Scientist: The target is a bacterial peroxiredoxin, an enzyme that reduces peroxides. What is the site like?

Colleague: It is a largely hydrophobic surface of helices, bordered by loops carrying charged side chains. All structures and binding effects here are computed predictions, not laboratory measurements.

Scientist: The target sequence is: MGFKRHATAHWEGNLETGQGRMSTPQSGLFDGTRYSFKTRFGDEKGSNPEELLAAAHAGCYSMALSFILQNAGHTAERIDTRADVQMEMSPGPHATGVHLTVSAKVPGISAEEFAGFAENAKENCVISKALGIPVTMDATFG

The starting binder, with 64 residues and two helices, is: MSEGESESEYREMLDAMINLFERIVRRIDEMIAETDDPAMKAFMRAARWLVEEALDLLREMRES

Is A16L with S64P bad news for binding?

Colleague: Yes, it is predicted to be. In the binder's first helix, A16 rests on target P93, while the terminal S64 grazes target K45. The mutant has no reliable pose, so crowding by leucine is only a guess.

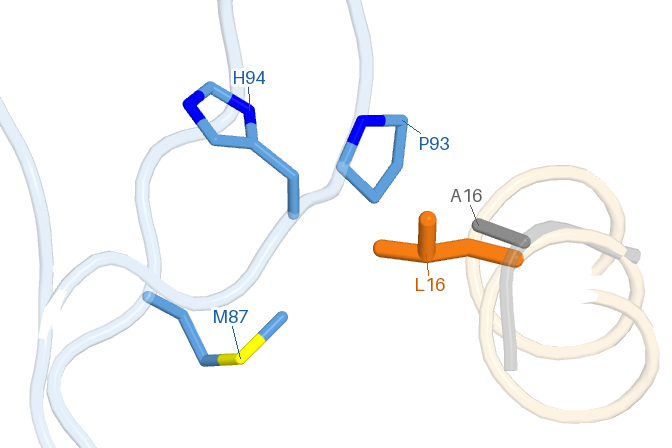
A16L overlaid on the earlier pose near target M87, P93 and H94, with the old side chain gray, the new one orange and target residues blue. The close-ups each come from a single predicted structure, whose polar contacts are dashed; the text goes by what most predictions agree on, which may be fewer bonds.

Scientist: Does M31Y do anything to binding at all?

Colleague: Yes, it weakens predicted binding. Binder M31, in the first helix, lies against target V126 and K129. The mutant cannot be placed with confidence, leaving the cause unclear.

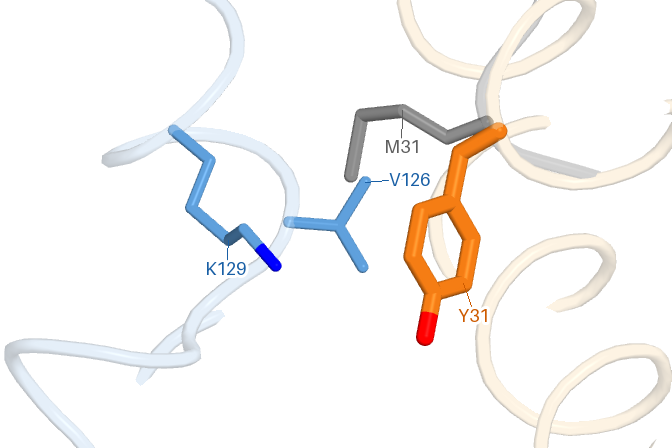
M31Y overlaid on the earlier pose, beside target V126 and K129.

Scientist: Does the M40E and L57I mutant retain less affinity than the running best?

Colleague: Yes, it is expected to retain less. In the second helix, M40 meets target F67, and L57 meets target F30 and L52. A charge beside an aromatic ring or a β-branched residue in the helix could hurt, but there is no dependable pose to check.

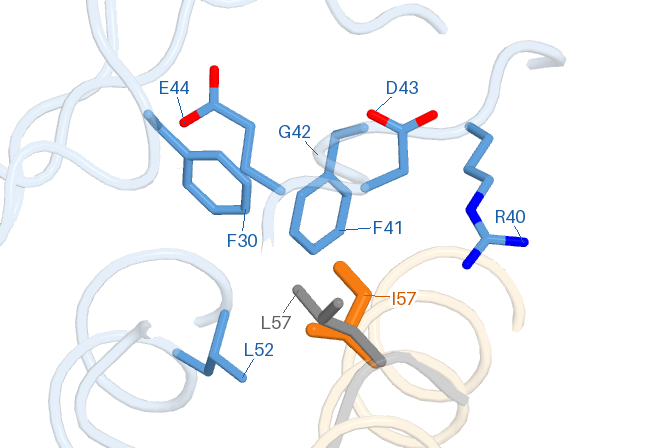
L57I with target F30, L52 and the R40 to E44 loop.

Scientist: State how E12L with M61V alters the interaction.

Colleague: The modelled interaction is diminished. Binder E12 and M61 lean on target P93 and P49, respectively. Valine may lack methionine's reach, though the mutant's placement is uncertain. The starting design remains the running best.

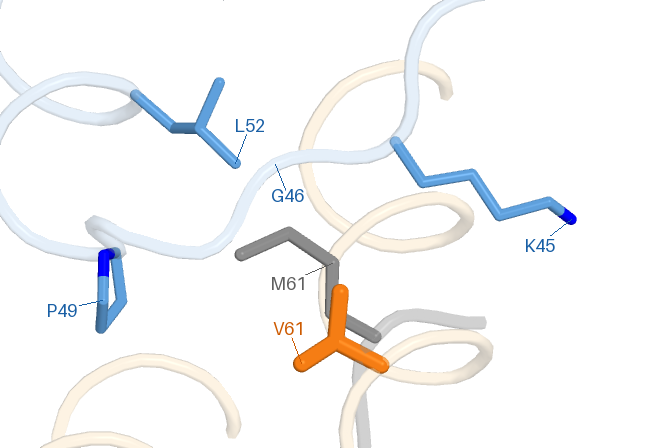
M61V near target K45, G46, P49 and L52.

Scientist: Is F43Y bad news for the binder?

Colleague: No, it's good news for predicted binding, and it is carried forward. This second-helix ring keeps target M63, A64, F67 and V126, loses L15, and adds a hydrogen bond to the V126 backbone. The hydroxyl probably anchors a ring that already fits.

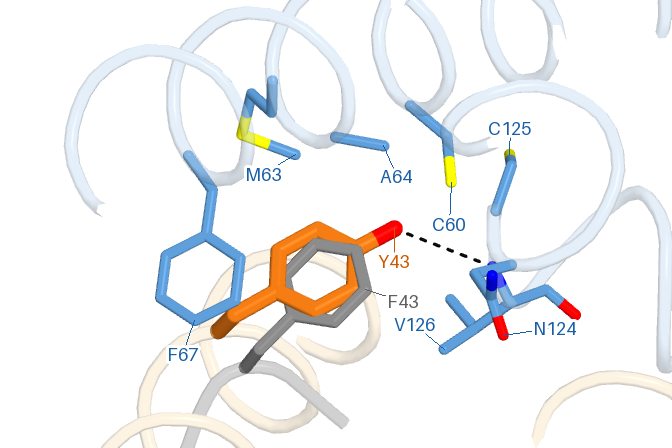
F43Y among target M63, A64, F67 and V126.

Scientist: Do L14T and I24N together do anything to binding?

Colleague: Yes, they greatly weaken it in the prediction, leaving no trustworthy pose. Binder L14 covers target P49, and I24 covers target A130. Polar replacements plausibly spoil the first helix's hydrophobic face.

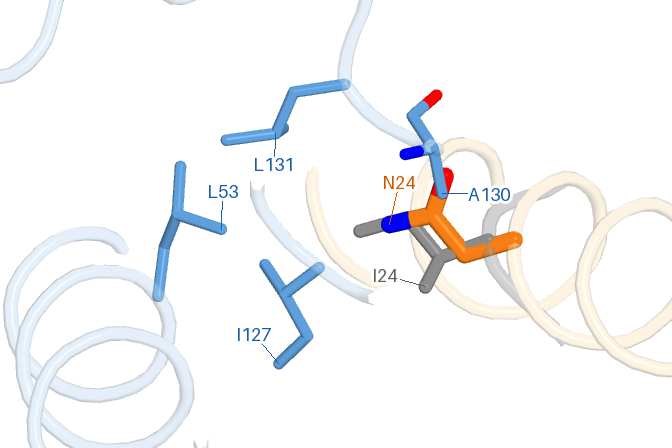
I24N overlaid on the earlier pose near target L53, I127, A130 and L131.

Scientist: Does L14N alone retain less affinity than the running best?

Colleague: Yes, its computed affinity is lower, and its pose is unresolved. Both polar replacements here are consistent with target P49 preferring a nonpolar partner, though only this one isolates the position.

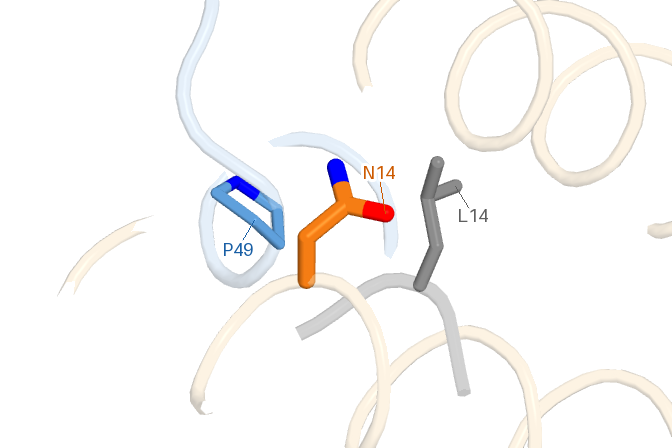
L14N beside target P49.

Scientist: How do E53R and E60R alter the interaction?

Colleague: They leave its predicted strength about the same, so neither is kept. In the running best, neither second-helix glutamate has a stable partner. Binder R53 now reaches target F41, and R60 forms a salt bridge with target E44, yet these contacts bring no net benefit.

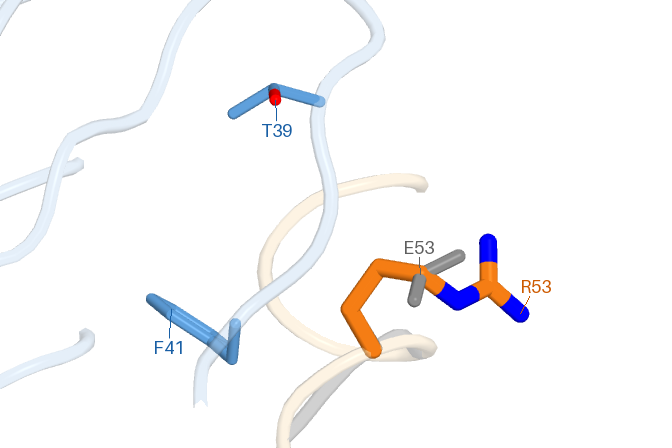
E53R near target T39 and F41, with the old binder overlaid on the new pose.

Scientist: Is M31Y with M40W bad news for binding?

Colleague: No, the prediction is good news, and both join the running best. Binder Y31 keeps target V126, K129 and A130 and adds a hydrogen bond to the K129 backbone. The broad W40 ring extends from target F67 to I68 and N124. Since M31Y alone fares worse in the starting design, its effect may depend on W40 or Y43, or tryptophan may supply the gain.

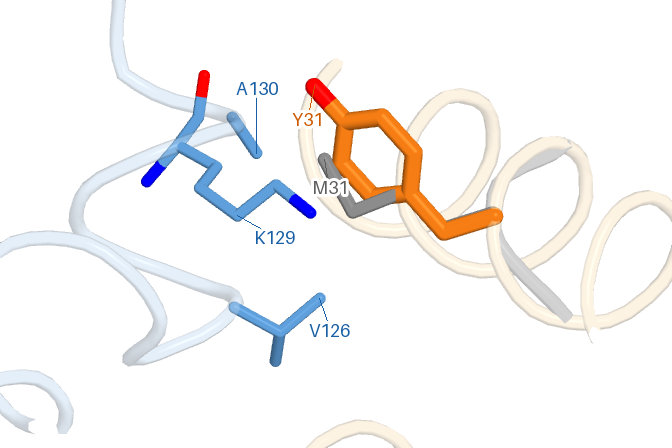
M31Y near target V126, K129 and A130, with the old binder overlaid on the new pose.

Scientist: Does Y31L with V51A do anything at all?

Colleague: Not really, predicted binding is similar, and the pair is dropped. Binder L31 holds target V126 and K129 but gives up A130 and the hydrogen bond, while A51 falls short of target I127. New contacts from binder F21 to target A56 and binder W49 to target F37 may compensate.

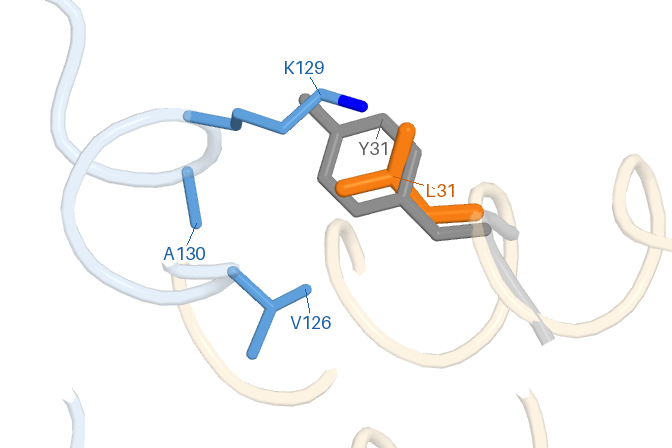
Y31L beside target V126, K129 and A130.

Scientist: Does the A39D mutant retain less affinity?

Colleague: Yes, it is predicted to retain less. Both side chains sit against target F67 from the second helix. A carboxylate probably pays to shed water beside that ring. Elsewhere, binder R23 gains a hydrogen bond to the target L131 backbone, and binder M17 leaves target E50.

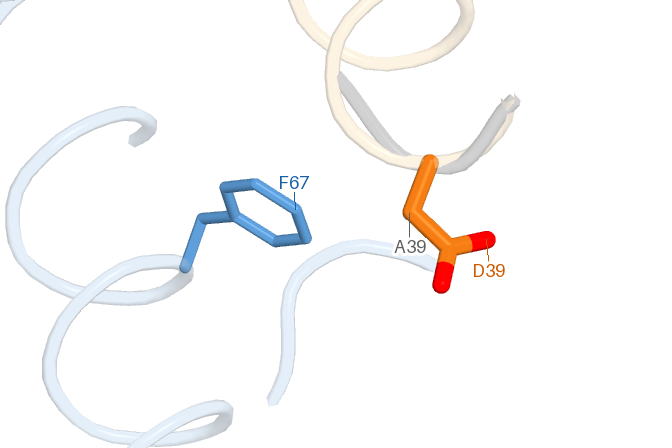
A39D beside target F67.

Scientist: State how E60R with S64Q alters the interaction.

Colleague: The modelled interaction is greatly enhanced, and both are kept. Neither old residue engages the target steadily. Now R60 makes a hydrogen bond to the target G42 backbone and a salt bridge with D43, while Q64 just brushes target K45. Binder E53 also gains a hydrogen bond to the target F41 backbone. Keeping E53 might explain the contrast with the earlier arginine pair, but E60R is never tested alone.

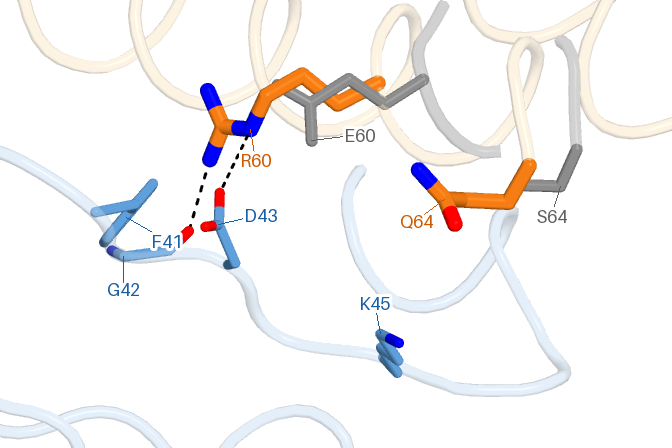
E60R and S64Q with target F41, G42, D43 and K45.

Scientist: Are Y10F and F21I bad news for binding?

Colleague: Yes, very bad news in the prediction. Without its hydroxyl, binder F10 keeps target P49 but loses S47 and the hydrogen bond to the G46 backbone. Binder F21 spans target L52, L53 and A56, whereas isoleucine hardly reaches L53. Either loss could loosen the first helix.

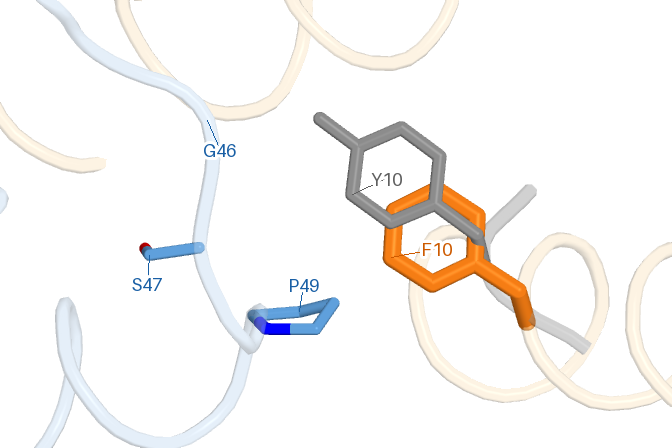
Y10F near target G46, S47 and P49.

Scientist: Does W40F with R60Q do anything to binding?

Colleague: Yes, it sharply weakens predicted binding. The smaller ring keeps target F67 but loses I68 and N124. Glutamine gives up the links to target G42 and D43 and only skims K45. Lost surface and lost charge may both matter.

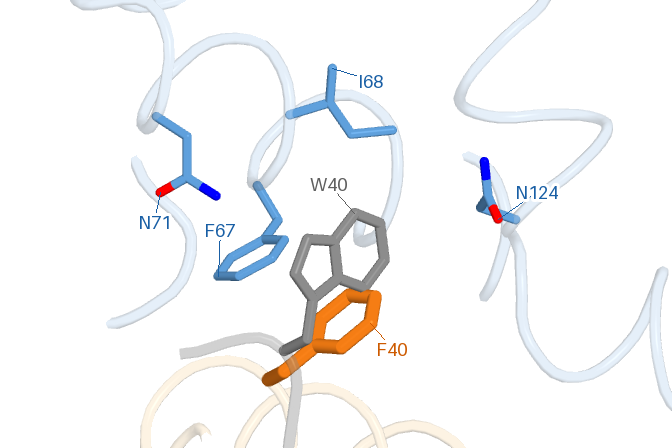
W40F with target F67, I68, N71 and N124.

Scientist: Does the W49Q and A54M mutant retain less affinity than the running best?

Colleague: No, it is expected to hold more, and both are carried forward. Binder A54 scarcely reaches target F41 and L52, while methionine nestles among M22, F30, F41, L52, A55 and A56. Binder Q49 loses target K38 but preserves the hydrogen bond to the T39 backbone. Filling a hydrophobic pocket is a plausible reason, although the mutations are not separated.

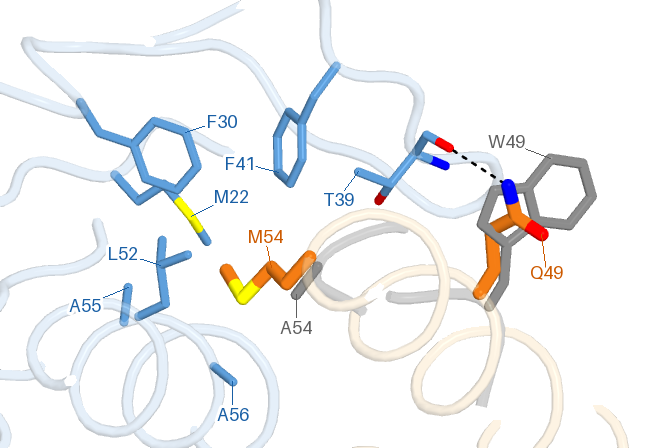
A54M and W49Q among target M22, F30, T39, F41, L52, A55 and A56.

Scientist: How does E12R alter the interaction?

Colleague: Its computed strength is essentially unaltered, so E12 stays. Glutamate rests on target P93, and arginine touches it only lightly. Tolerance of a charge reversal suggests that the sign matters little here.

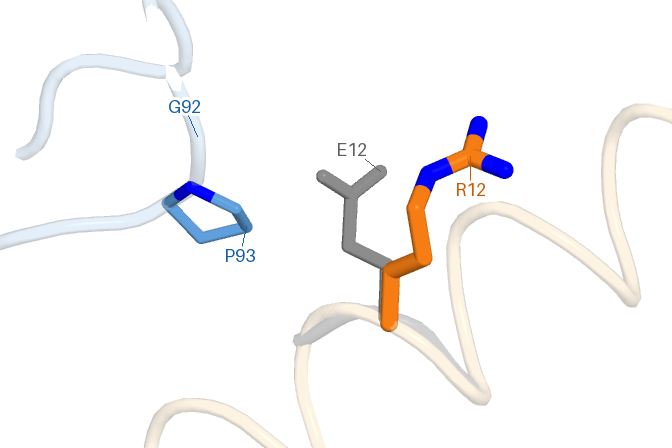
E12R near target G92 and P93.

Scientist: Is R60T bad news for the binder?

Colleague: Yes, predicted binding falls, so R60 stays. Threonine finds no lasting partner, losing the hydrogen bond to target G42 and the salt bridge with D43. Together with the glutamine mutant, this suggests that the loop favors arginine's length and charge.

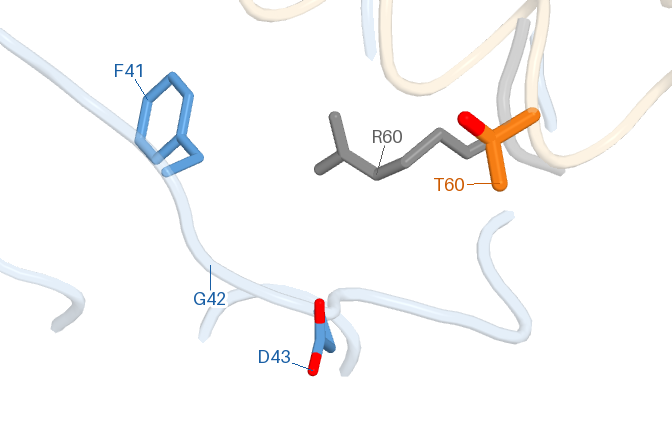
R60T beside target F41, G42 and D43.

Scientist: Which design is best overall?

Colleague: The one carrying M31Y, M40W, F43Y, W49Q, A54M, E60R and S64Q. It is predicted to bind far better than the start, with a confidently modelled interface. Its sequence is: MSEGESESEYREMLDAMINLFERIVRRIDEYIAETDDPAWKAYMRAARQLVEEMLDLLRRMREQ

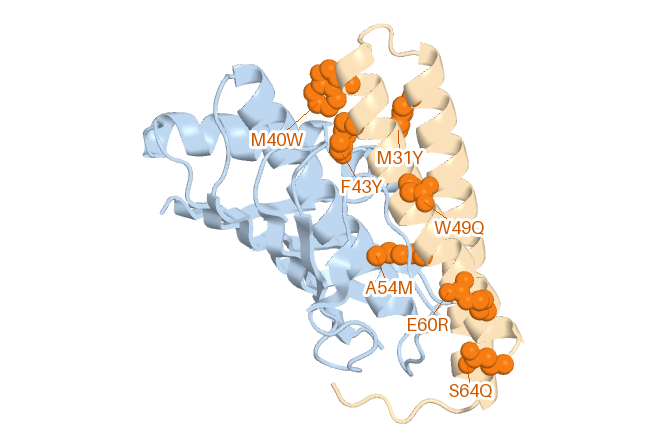
The final complex, with the target pale blue, the binder pale orange and side chains that differ from the start as orange spheres.

Scientist: What does this target want from a binder?

Colleague: The predictions favor a broad hydrophobic face. On the first helix, that means L14 against target P49 and aromatic F21 against target L52, L53 and A56. On the second, it means a large ring at 40 over target F67 and I68, and methionine at 54 in the pocket by target F30 and F41.

They also favor hydrogen bonds to the target's backbone, from binder Y43 to V126, Y10 to G46, Q49 to T39 and E53 to F41, plus R60 reaching target G42 and D43. Single mutations support L14, Y43 and R60, while the rest depend on paired changes or contacts. Binder position 12 tolerates either charge, and the Y31 hydrogen bond looks dispensable.

The predictions argue against polar residues on the hydrophobic face, acidic side chains beside target F67, and shrinking the anchors at binder positions 21, 40 and 60.